The target was a bacterial acyltransferase, possibly one domain of a larger protein. The site combined hydrophobic and aromatic side chains from helices near both ends of its chain with neighbouring loops, several carrying charges.

Target sequence: MKIIFNSNKLTKKGAKVGLLSIIGDVKIEARNLSGLNIGEECSLGKVEIALHDKVTIGNRVVLNDGVVLLTASHSLSDPKWRHKKSPISIGDYAWIATNSIILPGVTIGKGAVVGAGAVVREDIPDYAIVTGNPAKIVENRNRTDTLDYSPVLFNAPFEAWVGKKI

Starting minibinder, 90 residues: SVEEVRRKLEELAEKMAEEVKKKGKLTFDDVVKFVKEVGLIPYDPYADLFLQRDNYILILKLKTKKGKVLALIRVDAKTGKGRVSSFVEQ

Modelled complex:
Amino acid sequence: MKIIFNSNKLTKKGAKVGLLSIIGDVKIEARNLSGLNIGEECSLGKVEIALHDKVTIGNRVVLNDGVVLLTASHSLSDPKWRHKKSPISIGDYAWIATNSIILPGVTIGKGAVVGAGAVVREDIPDYAIVTGNPAKIVENRNRTDTLDYSPVLFNAPFEAWVGKKI
Amino acid sequence: SVEEVRRKLEELAEKMAEEVKKKGKLTFDDVVKFVKEVGLIPYDPYADLFLQRDNYILILKLKTKKGKVLALIRVDAKTGKGRVSSFVEQ
Repeated sequence: MKIIFNSNKLTKKGAKVGLLSIIGDVKIEARNLSGLNIGEECSLGKVEIALHDKVTIGNRVVLNDGVVLLTASHSLSDPKWRHKKSPISIGDYAWIATNSIILPGVTIGKGAVVGAGAVVREDIPDYAIVTGNPAKIVENRNRTDTLDYSPVLFNAPFEAWVGKKI
Repeated sequence: SVEEVRRKLEELAEKMAEEVKKKGKLTFDDVVKFVKEVGLIPYDPYADLFLQRDNYILILKLKTKKGKVLALIRVDAKTGKGRVSSFVEQ
């Protein structure tokens, strides 16, 4: 099962990654990964992370392919155009769908859903569903607050697993 | 039913945990014995058992009338506490 549960690539570089998380082909811009914390049983696809400030990802989080997490930008009003860094926090059971972009300083609430292709520049409440650019809350639609699943069981390599006959 | 399978999986997790508490380790042969004891053989079980960061992890696939069930069972090797971490019907 080492091939399926593959966090060692990140932890060797200083990241903290919880038990049973599945990490895809991630691209991380950083000097070291000490600011990256990923919880247990997460499923990350081909994700890009600009790690200039902390990125904290909870448990059982899904980041689909093409998701981009940015922790640095520039102030429009800074005449010297200096970097402005802010952390990203992603709550347990959050689902960030394909090709979404999360801007610096954003907190994604527990169980929140970010629809494919969304650009998130504001905090997202727990269990809210957002879409679009800029991302807007989908009114009268909230996720259930009784989420109880492990994303890793739905990962393609796991679904192809056979195991030993008993 | 899904509820019956869940109850059997919880019993399996308990037996695995008791074995870890008693012997300090858990083998695949132990798991085979416990799967038989809790009555999971009719579901055509396939499994792998491994140890990661002081947790025994059992991945178990079962066949039901409606399809497949995939389950994760974790047993903390230090405390001997076990649980069905998750399962899904496909």

All structures and effects here were computed, with nothing measured at the bench. Each mutant was built from, and compared with, the incumbent, the best design up to that point.

F50D/R74E/F87W sent computed binding far down, leaving no reliable pose. The binder's Phe50 had rested on the target's Met1, Phe5 and Leu20, while its Arg74 had paired with Glu40 and Glu41. Putting acids against a greasy patch and an acidic one could each be costly, but the swaps were not separated.

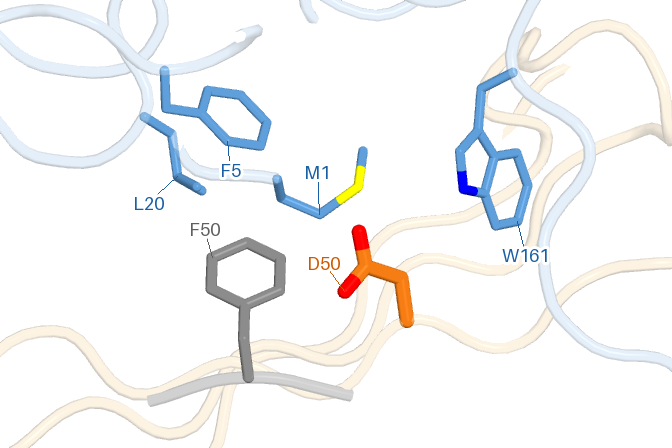
F50D overlaid on the earlier pose near Met1, Phe5, Leu20 and Trp161, with the old side chain gray, the new one orange and target residues blue. Throughout, dashed lines are the polar contacts of just the one model drawn; the description keeps to bonds found in a majority of the models.

With R53L/K61E, predicted affinity was far lower and the binder's placement uncertain. Its Arg53 had hydrogen-bonded to the target's Ser7 and Val17 backbone, which a leucine side chain cannot do. Its Lys61 had lain against Trp161, whose ring may suit a cation better than an acid.

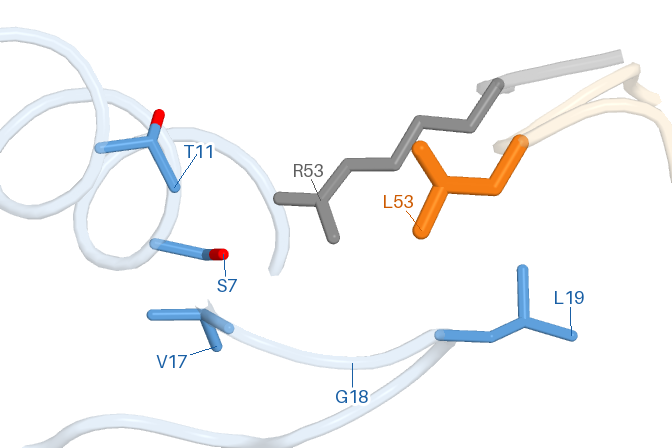
R53L beside the target's Ser7, Val17 and Leu19.

A47E sharply reduced predicted binding, and no convincing complex emerged. The binder's loop residue Ala47 had shared a backbone hydrogen bond with the target's Lys164. Glutamate could in principle keep that bond, so the contacts do not explain the loss.

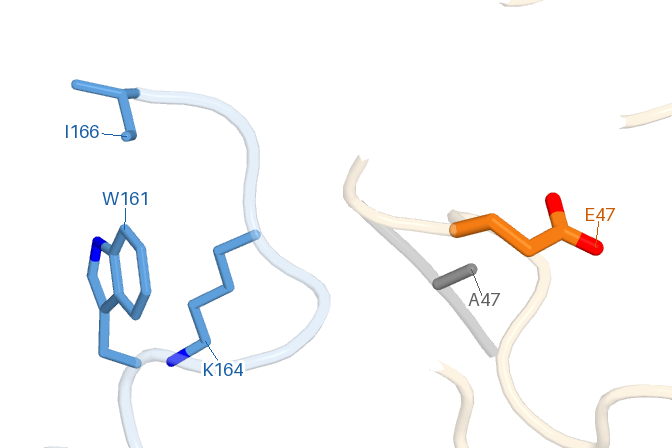
A47E with the target's Trp161, Lys164 and Ile166.

Computed binding went far down with L72E, again without a dependable pose. Leu72, on the binder's third strand, had nestled against the target's Leu153, probably a poor neighbour for a charge that needs water.

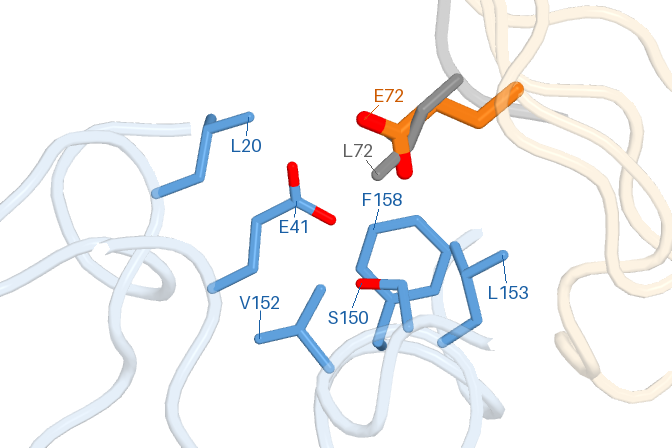
L72E overlaid on the earlier pose, among the target's Leu20, Glu41, Val152 and Leu153.

L70T left predicted binding essentially unchanged. The binder's Leu70 had touched the target's Phe158 and Trp161; threonine reached Leu153 and Phe158, and the binder's Lys61 gained a hydrogen bond to the Trp161 backbone. A smaller, more polar residue seemed tolerable, but the incumbent stayed.

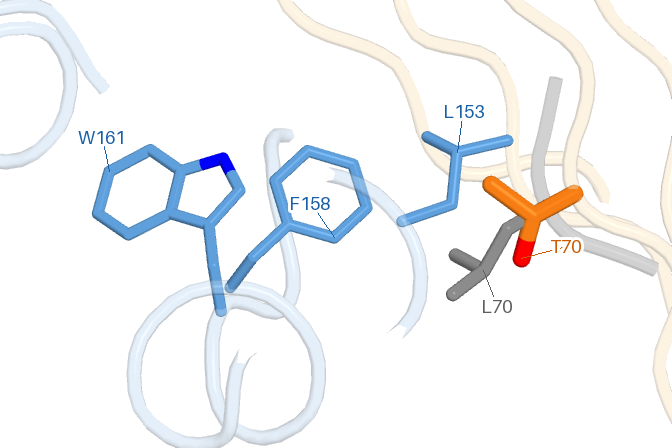
L70T near the target's Leu153, Phe158 and Trp161.

Predicted affinity was about the same for Q52I, which was also set aside. On the binder's first strand, glutamine and isoleucine both leaned on the target's Leu19, and extra hydrophobicity apparently bought nothing.

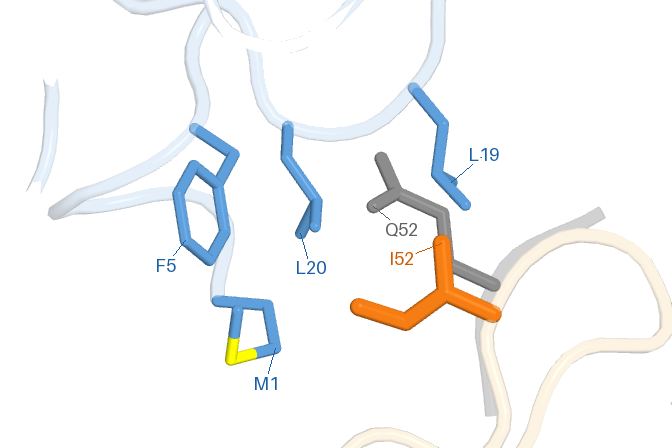
Q52I beside the target's Phe5, Leu19 and Leu20.

Y46N/D48K/L60D improved predicted binding and became the incumbent. The binder's Tyr46 had covered the target from Val162 to Lys165, whereas asparagine found no stable partner. Lys48 only grazed the target's Trp161, to which Asp48 had hydrogen-bonded, and the binder's position 60 lost its faint touch on that residue.

The pose moved, too. The binder's second helix gave up contacts with Lys164 and Ile166, while its Phe50 gained Trp161 and its Leu72 gained Leu20 and Val152. Better seating of the strands may explain the gain, though no single swap can claim it.

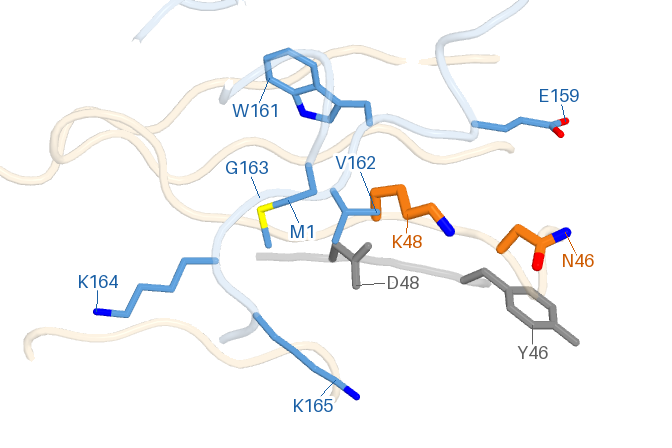
D48K and Y46N beside the target's Trp161 through Lys165.

L72V brought computed binding down. The binder's leucine had spanned the target's Leu20, Val152 and Leu153, but valine kept only Leu20. The pose shifted and the binder's Arg74 lost its salt bridge to Glu41. Together with L72E, this suggested a need for both hydrophobicity and reach.

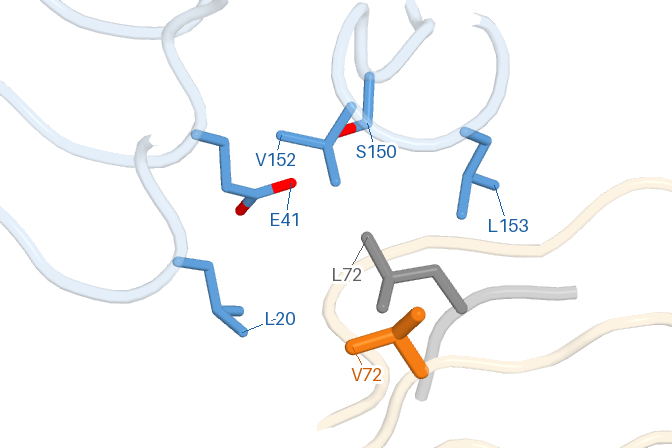
L72V among the target's Leu20, Val152 and Leu153.

Predicted binding was greatly reduced by I59D/L70W/F87M, which could not be placed with confidence. The binder's Ile59 had sat against the target's Phe158, with Leu70 on Leu153 and Phe87 just brushing it. A charge beside the aromatic ring, or crowding from tryptophan, could have been responsible.

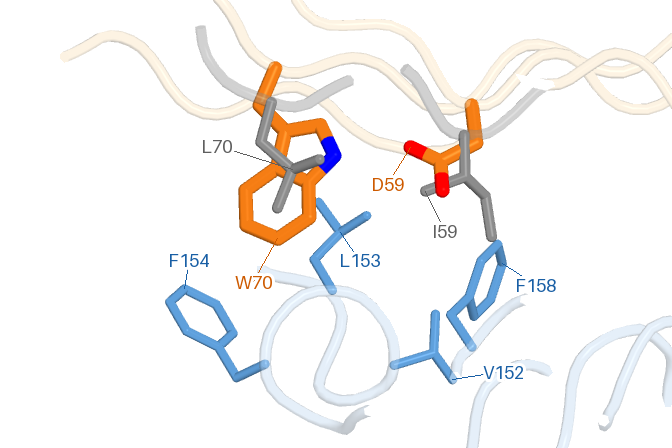
I59D and L70W near the target's Val152, Leu153, Phe154 and Phe158.

L49W gave higher predicted affinity and took over as the incumbent. On the binder's first strand, leucine had touched the target's Ile166, and tryptophan reached Lys165 as well. In this pose, the broad ring probably covered more of the target's tail.

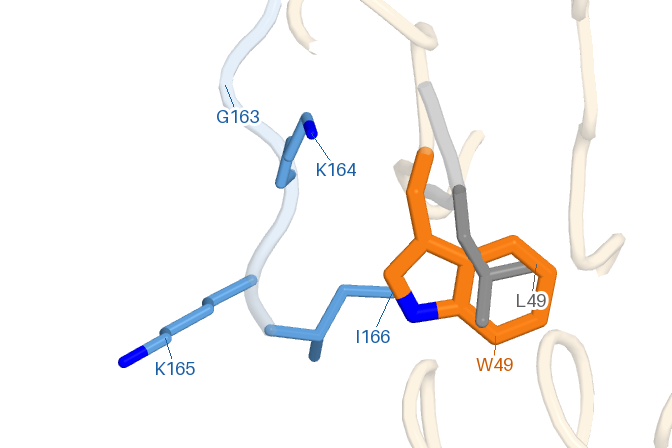
L49W alongside the target's Lys165 and Ile166.

For R53Q/R74L, predicted affinity was lower. The binder's Gln53 held on to the target's Val17 backbone and touched Leu19, but lost Ser7. Its Leu74 met Leu20 at the price of the salt bridges to Glu40 and Glu41. The binder's Arg83 picked up Glu40, apparently too little compensation.

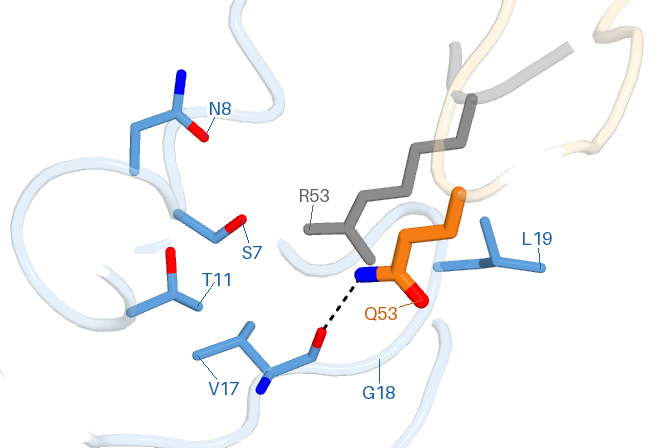
R53Q with the target's Ser7, Val17 and Leu19.

K48G/W49L reduced predicted binding. In the incumbent, the binder's Lys48 lay across the target's Phe158, Glu159 and Val162 and hydrogen-bonded to the Glu159 backbone; glycine kept almost none of that. Leu49 held Ile166, adding a backbone hydrogen bond, but lost Lys165. Since this also undid the previous gain, the lysine's own worth remained unclear.

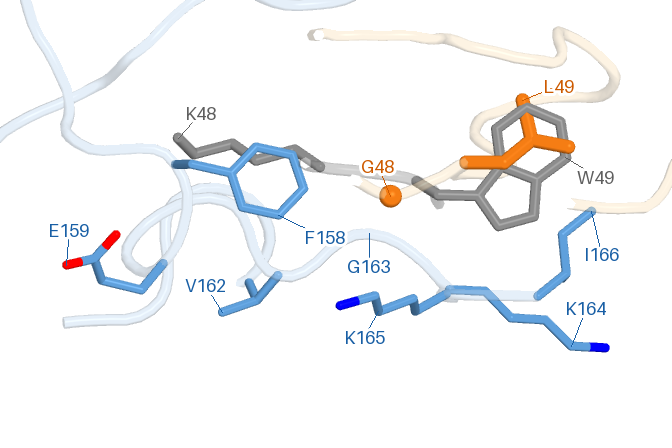
K48G and W49L near the target's Phe158, Glu159, Val162, Lys165 and Ile166.

Computed binding went steeply down for F50Y/L72F/S85D, and no trustworthy pose remained. The binder's Phe50 and Leu72 had both occupied hydrophobic spots around the target's Leu20, where larger residues might not fit. Its Ser85 had hydrogen-bonded to Glu41 and Arg60, so aspartate risked repelling the glutamate.

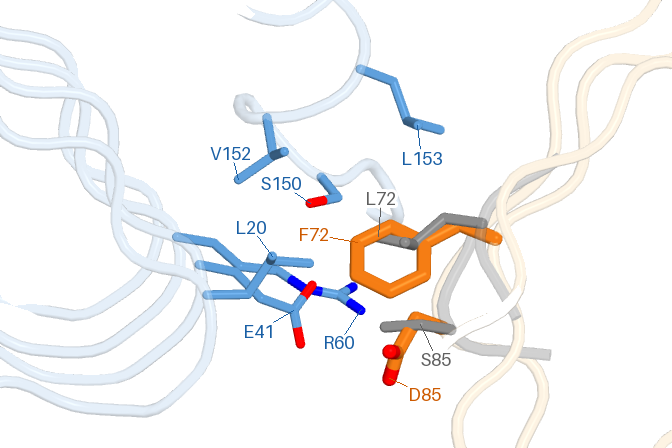
L72F and S85D near the target's Leu20, Glu41, Arg60 and Leu153.

F28Y/F50Y/R53Q made predicted affinity much lower. The binder's position 28 had no lasting target contact either way, and Gln53 again lost the target's Ser7. Tyr50 touched Trp161 in place of Ile4, Leu20 and Phe158, while the binder's Trp49 lost Ile166. The added hydroxyl may be unwelcome in that nonpolar patch, although F50Y was never tested alone.

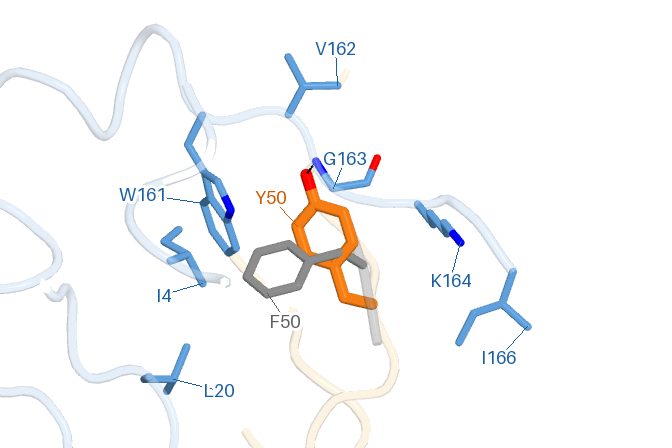
F50Y among the target's Ile4, Leu20 and Trp161.

With W49M/F87K, computed binding went up, making a new incumbent. The binder's Met49 let go of the target's tail. On the fourth strand, where Phe87 had only skimmed the target's Leu153, lysine lay along Leu153 and Phe154, hydrogen-bonded to the Leu153 backbone and formed a salt bridge with Glu159.

As the pose shifted, the binder's Phe50 and Ile59 gained the target's Phe5, while its Ser85 lost Glu41. Lysine's greasy stem and charged tip plausibly suited this mixed surface, but the two swaps share the credit.

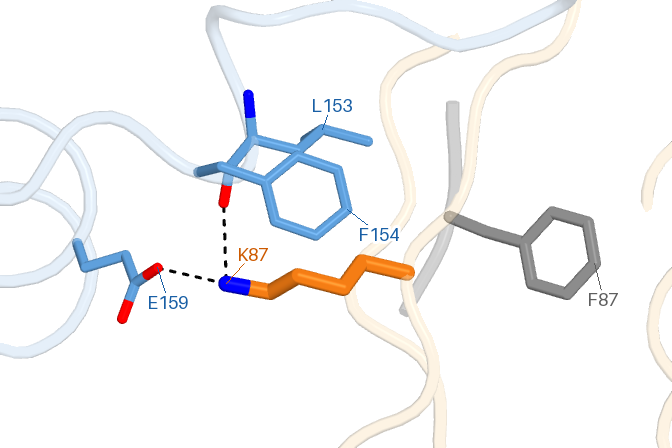
F87K beside the target's Leu153, Phe154 and Glu159, with the old binder overlaid on the new pose.

That mutant was the best overall, carrying Y46N/D48K/L49M/L60D/F87K relative to the start. Its predicted binding was greatly improved and its modelled interface confident.

Final sequence: SVEEVRRKLEELAEKMAEEVKKKGKLTFDDVVKFVKEVGLIPYDPNAKMFLQRDNYILIDKLKTKKGKVLALIRVDAKTGKGRVSSKVEQ

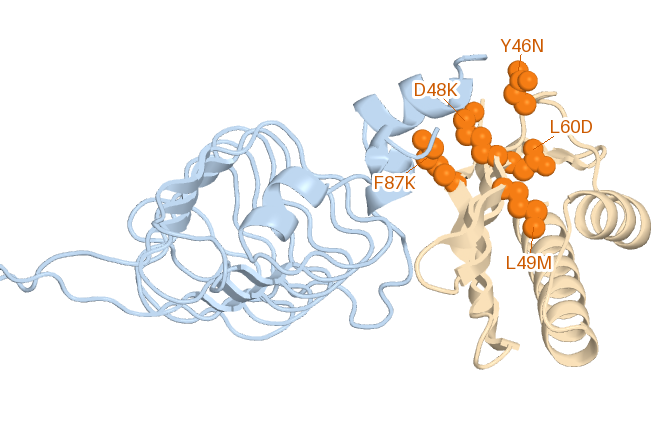
The final complex, with the target pale blue, the binder pale orange and side chains changed from the start as orange spheres.

The predictions favor a hydrophobic strand face with polar edges. In the centre, they favor binder Phe50 against the target's Phe5, Ile59 against Phe5, Phe158, Trp161 and Val162, and Leu72 across Leu20, Val152 and Leu153. Around it, they favor long, positive side chains: Arg53 at the Val17 backbone, Arg74 at Glu40 and Glu41, Lys48 along Trp161 and Lys87 reaching Glu159. Only Leu72 among these was tested by single swaps.

Binder positions 52 and 70 tolerated modest changes, and tryptophan at 49 helped in one pose without being essential. The predictions argue against acids at 47 or 72, and against shortening Leu72. Less certainly, because the swaps came bundled, they discourage acids at 50, 59, 61, 74 or 85, extra bulk at 50, 70 or 72, and giving up Arg53 or Arg74.